# Side-chain replacements in an antibody against an AsnC/Lrp domain protein

The surface covered by this antibody was centred on the end of an alanine-rich helix and the loop after it, with a second helix alongside. It belonged to a bacterial transcription regulator containing an AsnC/Lrp ligand-binding domain. No binding was measured: every structure and outcome here came from a predictive model.

Target: MAVTAWVLVQTEIGHARAVADAIAAADYDRVRVLCADTVTGPHDIIARFEGDDLDAISSAVENVVSNVGGVQNTVTCLSMWVG

Starting antibody Fv: VH: QVQLVQSGAEVKKPGASVKVSCKASGYTFTEYKMSWVRQAPGQGLEWMGVITPRGSTVYAQKLQGRVTMTTDTSTSTAYMELRSLRSDDTAVYYCARQEKGALDVWGQGTTVTVSS VL: DIQMTQSPSSLSASVGDRVTITCRASEDIGKRLSWYQQKPGKAPKLLIYAASTLQTGVPSRFSGSGSGTDFTLTISSLQPEDFATYYCQQGGYIFTFGQGTKLEIK

A model of the two together, with the target as the first chain:
């Protein structure tokens, strides 16, 4: 059963679009990005991920998303009602 | 069968633009990213950038500001436009489907020649 | 940007030889490394992805190994159709190719 998560990202000022594009385009092991949108509010980006399991989501955030230039921090919110 | 078919060869003068098309068939176009790669005569492969199904793009830093990648999902076609052409942009340009961090299906290539 | 350095730049070998080509990344890329074969006048062909996973339809004499920064492509018994140029490629949010290794018949 696939796991869905939303990853909230704060970026360096002026980098939100570039970071969102990089998150959307990156290669992930056992994860795919459903979307990565720039948003208003306390975070600059909301990205939706679908992964094989929790370890896949955690690895994608720690090893790929967090290493994109311009990322300052991330918060991962697991979906509770995945169909 | 999965196939990428590119537009024909182009001859351009310095300062002009070129737009290469890449028509996909045999798979669901909106499920895969598309990379563009070029190869100057006698040289190695140079990644130019990628476009996602939703239209997000990442370009090689060397080409930032001169390249635009787009898609038309109604025709399953990807496009790469390179502006302000120079003689060192002479190359074969490939589209390639991106999967698992790799380029698993390649177009036949489009030769672009930039000469005075 | 992550730089990919291949060694050697070229080599000559005979049919039946065991051939090893190496690729070094300027920083740790985990297993996000692919290998391609390109024959003159043709598009590149994917051989191996994720450092060691053989692409469908690629002969088993091709194998890949490594993780982190050091990777190898091995051809266990060289065949006439294997004379080509080989490229490694790292795959994160940007892609980078090595400069290529030309494999010629001796």
């Amino acid at each position: 059963m696939a796991v869905t998560a939303w990853v909230l990202v704060q970026t360096e000022i002026g980098h939100a679009r570039a970071v969102a594009d990089a998150i959307a385009a990156a290669d992930y092991d056992r994860v795919r990005v459903l979307c990565a949108d720039t948003v208003t509010g306390p975070h600059d980006i909301i990205a939706r991920f679908e992964g094989d399991d929790l370890d896949a989501i955690s690895s994608a955030v720690e090893n790929v998303v967090s290493n994109v230039g311009g990322v300052q921090n991330t918060v991962t919110c697991l979906s509770m009602w995945v169909g | 069968q999965v196939q990428l078919v590119q537009s024909g060869a182009e001859v351009k003068k310095p300062g002009a633009s070129v737009k290469v098309s890449c028509k996909a068939s045999g798979y669901t176009f909106t499920e895969y990213k598309m990379s563009w790669v070029r190869q100057a005569p006698g040289q190695g492969l140079e990644w130019m950038g990628v476009i996602t199904p939703r239209g997000s793009t990442v370009y090689a830093q060397k080409l930032q500001g001169r390249v635009t990648m787009t898609t038309d999902t109604s025709t399953s076609t990807a496009y790469m436009e390179l502006r302000s052409l120079r003689s060192d942009d002479t190359a074969v340009y490939y589209c390639a489907r991106q999967e698992k961090g790799a380029l698993d299906v390649w177009g036949q290539g489009t030769t672009v020649t930039v000469s005075s | 940007d992550i730089q990919m350095t291949q060694s050697p730049s070229s080599l000559s070998a005979s049919v039946g030889d065991r051939v090893t080509i190496t690729c070094r990344a300027s920083e740790d890329i985990g297993k996000r490394l692919s290998w391609y074969q390109q024959k003159p006048g043709k598009a590149p062909k994917l051989l191996i992805y994720a450092a060691s996973t053989l692409q469908t339809g690629v002969p088993s004499r091709f194998s890949g190994s490594g993780s982190g920064t050091d990777f190898t492509l091995t051809i266990s018994s060289l065949q006439p159709e294997d004379f080509a140029t080989y490229y490694c490629q790292q795959g994160g949010y940007i892609f980078t190719f090595g400069q290529g290794t030309k494999l010629e018949i001796k």

Numbering runs sequentially along each chain, and antibody residues are marked VH or VL. At the start, VH K33, T52 and V58 lay against target A25, VH S56 hydrogen-bonded to target D21, and VL Y93 rested on target A22, A26 and V68. Each variant was made from and compared with the template, the best design up to that point.

## Variant 1: VH K33V and S56Y, VL G92L

VH received K to V at position 33 and S to Y at position 56, and VL received G to L at position 92. Predicted affinity fell far below the template's.

VH K33, in CDR-H1, had hydrogen-bonded to the backbone of target A24, A25 and A26, which a valine side chain cannot do. VH S56 had bonded to target D21, and the VL G92 backbone to that of target D27. The variant could not be placed reliably, so its new contacts were unknown.

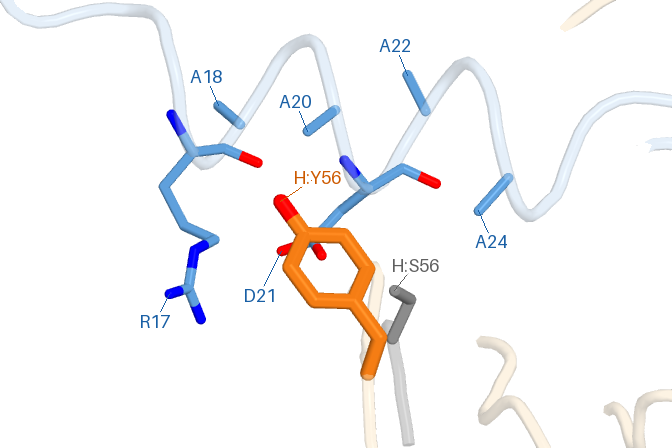
VH S56Y near target D21 and A24, with the variant overlaid on the earlier pose (old side chain gray, new one orange, target residues blue). The close-ups each come from a single predicted structure, whose polar contacts are dashed; the text goes by what most predictions agree on, which may be fewer bonds.

## Variant 2: VH S56P, VL R32S and G91K

With S to P at VH position 56, R to S at VL position 32 and G to K at VL position 91, predicted binding was weaker than the template's.

Proline lacked the hydroxyl that serine offered target D21. Both VL residues had grazed target D27, and lysine added bulk where glycine had needed little room. No dependable pose emerged to distinguish these possible causes.

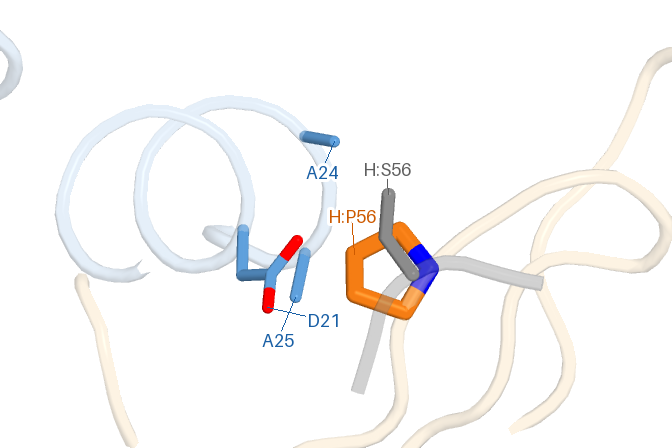
VH S56P beside target D21, A24 and A25.

## Variant 3: VH K33M

A lone replacement, K to M at VH position 33, scored far worse than the template for predicted binding.

Methionine resembles lysine in length and flexibility but lacks its ammonium group, and the model could no longer dock the antibody with assurance. The likely inference was that packing on target A25 was not enough: the charged tip mattered, since it could bond to the carbonyls exposed at the helix end.

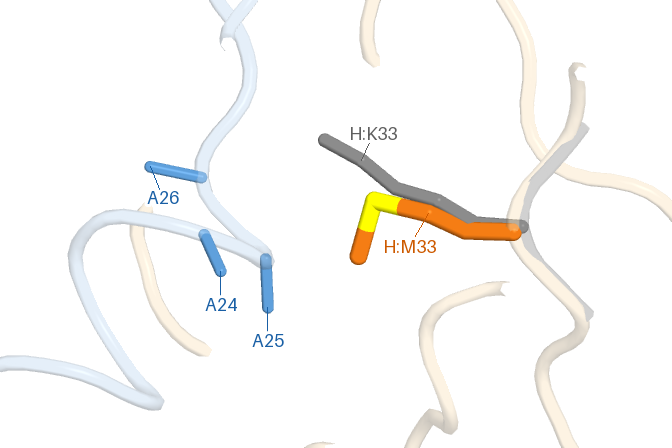
VH K33M near target A24, A25 and A26, with the variant overlaid on the earlier pose.

## Variant 4: VH T57W, VL Y93H

Given T to W at VH position 57 and Y to H at VL position 93, the antibody was expected to bind more weakly than the template.

VL Y93, in CDR-L3, had covered the nonpolar target residues A22, A26 and V68, which may have suited a smaller, more polar histidine less well. VH T57 had only skimmed target D21. The new pose was too uncertain to assign the loss.

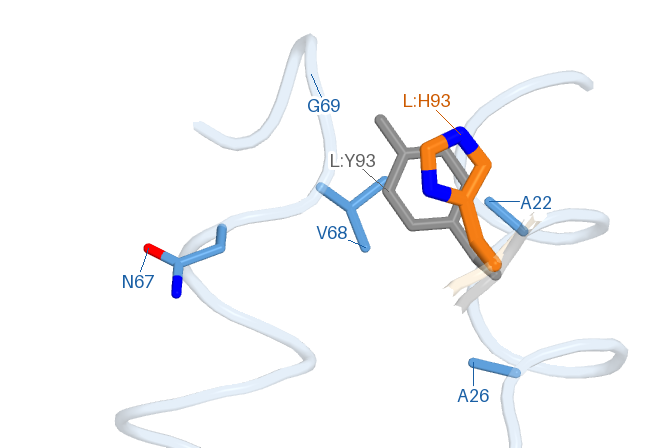
VL Y93H with target A22, A26 and V68.

## Variant 5: VH Q98R

For Q to R at VH position 98, predicted affinity improved over the template.

In CDR-H3, glutamine had scarcely reached target A25. The longer, positive arginine hydrogen-bonded to that residue's backbone and formed a salt bridge with target D27, while VL R32 gained packing on target Y28. Serving both a carbonyl and a carboxylate probably explained the gain. This variant became the template.

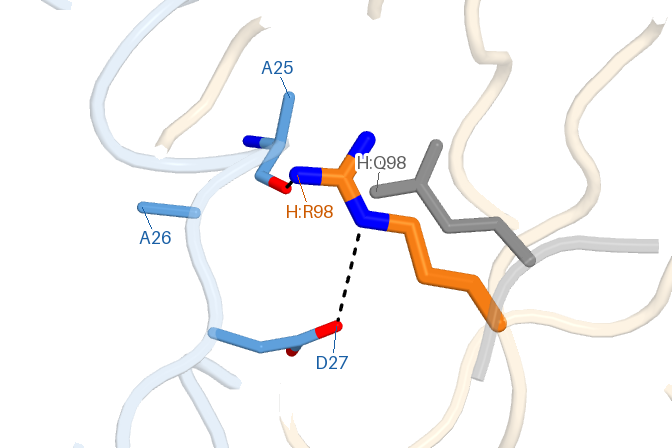
VH Q98R beside target A25, A26 and D27.

## Variant 6: VH E31V and S56D

With E to V at VH position 31 and S to D at VH position 56, modelled binding was far weaker than the template's.

VH E31 had bonded to target R32 through its own backbone, as valine could in principle. Aspartate at position 56, however, would set a negative charge beside target D21, making repulsion plausible. No trustworthy pose was available to confirm this.

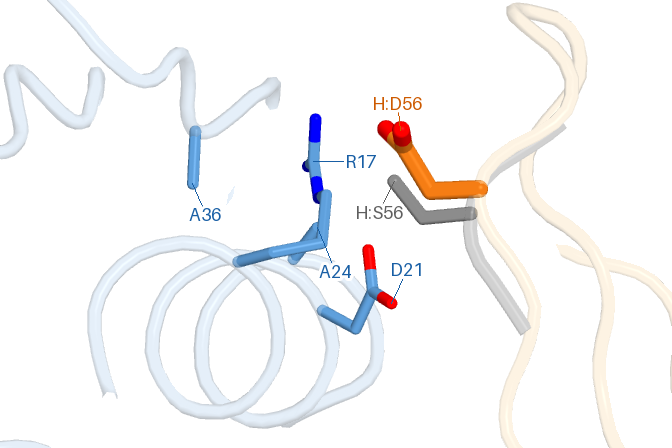
VH S56D near target R17, D21 and A24.

## Variant 7: VH E31I and K33R, VL R32K

The combination of E to I at VH position 31, K to R at VH position 33 and R to K at VL position 32 came out far worse than the template in the prediction.

In the template, VH K33 bonded to the target A26 backbone and paired with target D27. Arginine kept the charge, but its broad tip may have fitted poorly. The residues contacting target R32 and Y28 also changed, and the complex remained unresolved, so the cause stayed open.

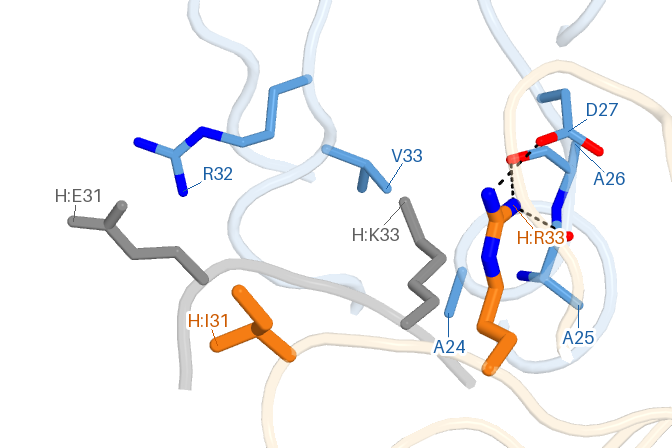
VH K33R and E31I with target A25, A26, D27 and R32.

## Variant 8: VH R54K, VL I29V

Carrying R to K at VH position 54 and I to V at VL position 29, the antibody was predicted to bind more strongly than the template.

VH R54, in CDR-H2, had packed on target C35 and formed a salt bridge with target D37, whereas lysine merely brushed target L34 and C35. VL position 29 made no lasting contact in either form. The contacts did not explain the gain. Both replacements entered the template.

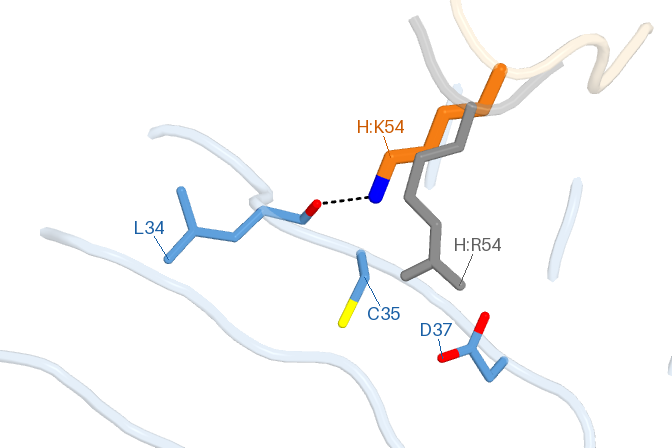
VH R54K near target L34, C35 and D37.

## Variant 9: VH V58I, VL G30N and I94L

After V to I at VH position 58, G to N at VL position 30 and I to L at VL position 94, computed affinity dropped far below the template's.

Only VH V58 had consistently touched the target, at D21, A22 and A25. Isoleucine may have crowded that helix face, or the VL replacements may have reshaped their loops. The model settled on no credible arrangement.

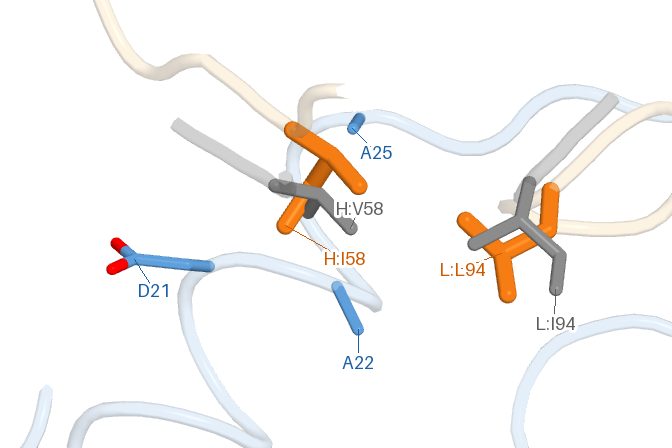
VH V58I and VL I94L with target D21, A22 and A25.

## Variant 10: VH R98K, VL Y93P

With R to K at VH position 98 and Y to P at VL position 93, binding was expected to be weaker than the template's.

VH K98 kept the bond to the target A25 backbone but lost the salt bridge to target D27. VL P93 gave up the tyrosine's packing on target A22 and V68 and only grazed A26, while VH V58 left target D21. New backbone hydrogen bonds to target D27, R32 and V33 apparently did not compensate.

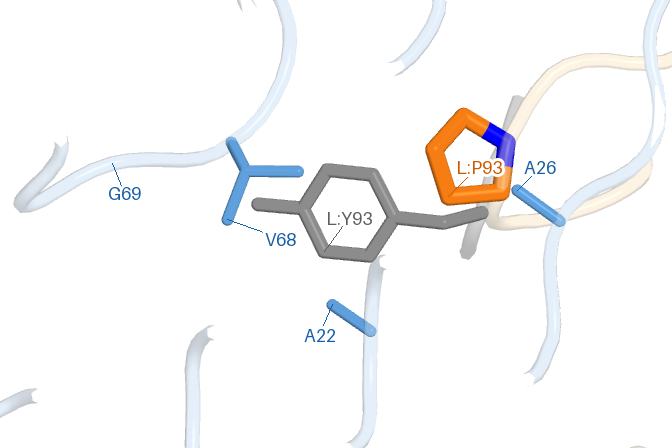
VL Y93P with target A22, A26 and V68.

## Variant 11: VH K54D, VL G30N and F95L

The set of K to D at VH position 54, G to N at VL position 30 and F to L at VL position 95 was predicted to bind less well than the template.

VL N30 gained packing and a hydrogen bond at target N63, whose backbone also bonded to VL R32. However, VH D54 and VL L95 lost their predecessors' light contacts, and VH S56 and V58 stopped packing on target D21. Gains at the second helix seemed to come at the expense of the first.

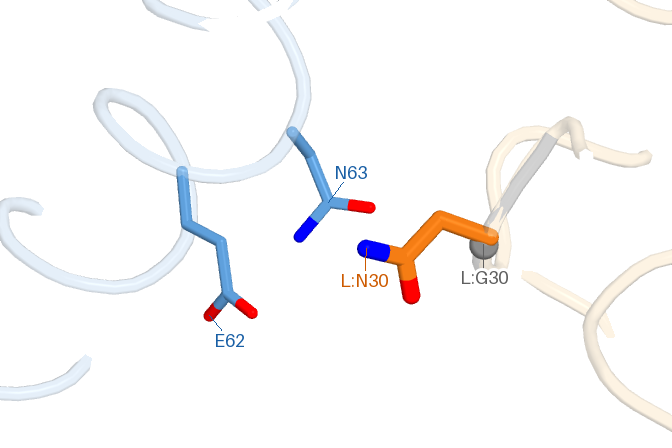
VL G30N near target E62 and N63, with the old binder overlaid on the new pose.

## Variant 12: VH K54R and K100N, VL G92F

With K to R at VH position 54, K to N at VH position 100 and G to F at VL position 92, the antibody was predicted to bind far more strongly than the template.

VL G92 had by then only brushed target D27. Phenylalanine packed against target A26, Y28, N63, V64 and N67, spanning loop and second helix, while its backbone bonded to that of D27. VL Y93 added packing on target A25, although VH S56 lost its hydrogen bond to target D21.

The restored VH R54 just touched target L34, and VH N100 made no persistent contact. Burial of the ring was therefore the likeliest cause, though it was not tested alone. All three replacements entered the template.

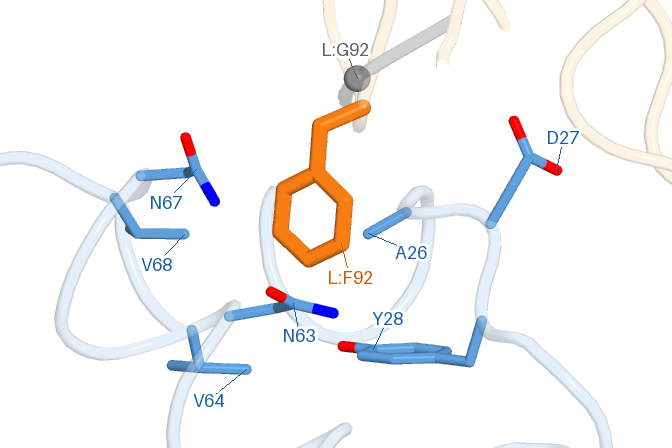
VL G92F among target A26, D27, Y28, N63, V64 and N67.

## Variant 13: VH R54K and G101Y

For R to K at VH position 54 with G to Y at VH position 101, predicted affinity declined steeply from the template.

Lysine bonded to the target L34 backbone. Tyrosine, where glycine had skimmed target D27, packed on D27 and D29 and hydrogen-bonded to the latter. Meanwhile VL F92 lost its hold on target A26, D27 and Y28. Since VH K54 had been tolerated earlier, the bulky tyrosine was the likelier source of disruption.

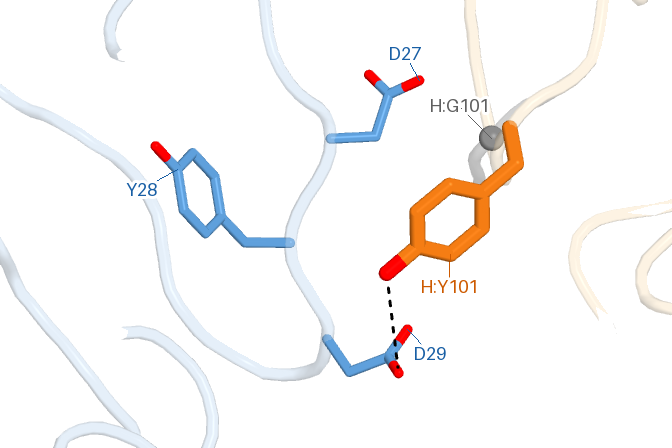
VH G101Y beside target D27, Y28 and D29.

## Variant 14: VH T57I and R98Y, VL F92W

With T to I at VH position 57, R to Y at VH position 98 and F to W at VL position 92, modelled binding was much weaker than the template's.

VH Y98 rested on target D27 without the arginine's salt bridge or hydrogen bond. VL W92, perhaps too large, retained only packing on target V64. VH position 57 still just grazed target D21, and a backbone bond from VH G101 to target D27 apparently could not offset the losses.

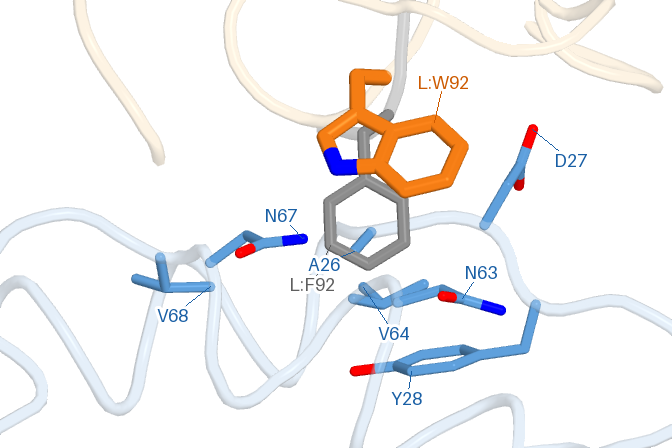
VL F92W with target A26, D27, Y28, N63, V64 and N67.

## Variant 15: VH R98K, VL R32S

Pairing R to K at VH position 98 with R to S at VL position 32 gave a far worse binding prediction than the template.

Here VH K98 kept both the salt bridge to target D27 and the bond to the target A25 backbone, but VH K33 lost its own bond to A25. VL S32 gave up faint contacts with target N63 and N67, while VH S56 regained its bond to target D21. These modest shifts did not account for so large a decline.

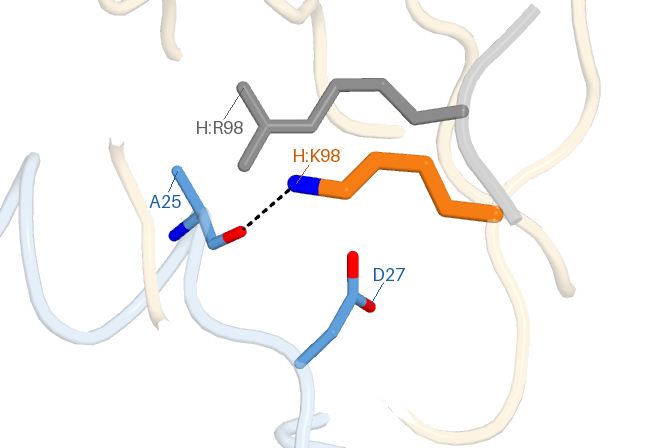
VH R98K beside target A25 and D27.

## The resulting design

The best design overall was variant 12, which had a confidently modelled interface and was predicted to bind far better than the start. It carried Q to R at position 98 and K to N at position 100 in VH, and I to V at position 29 and G to F at position 92 in VL.

Final sequence: VH: QVQLVQSGAEVKKPGASVKVSCKASGYTFTEYKMSWVRQAPGQGLEWMGVITPRGSTVYAQKLQGRVTMTTDTSTSTAYMELRSLRSDDTAVYYCARRENGALDVWGQGTTVTVSS VL: DIQMTQSPSSLSASVGDRVTITCRASEDVGKRLSWYQQKPGKAPKLLIYAASTLQTGVPSRFSGSGSGTDFTLTISSLQPEDFATYYCQQGFYIFTFGQGTKLEIK

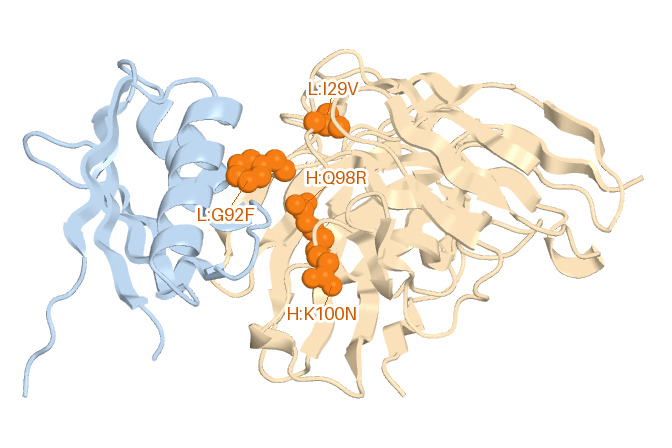
The final complex, with the target pale blue, the antibody pale orange and side chains that differ from the start as orange spheres.

## What the predictions favored

The predictions favored positive hydrogen-bond donors at the target's helix end and loop: lysine at VH 33 and arginine at VH 98, both engaging the A25 backbone and D27. These were the only positions where single replacements isolated an effect.

They also favored phenylalanine at VL 92, between target Y28 and the second helix, and tyrosine at VL 93, over target A22, A25, A26 and V68. Compact residues, VH T52, S56 and V58, lay along the first helix.

The clearest thing to avoid was removing the charged tip of VH K33. Combined replacements also cautioned against an acid beside target D21, bulk at VH 101, tryptophan at VL 92, a smaller ring at VL 93, and lysine or tyrosine at VH 98. Added peripheral contacts did not help the predictions when packing on target D21 or the central loop was lost.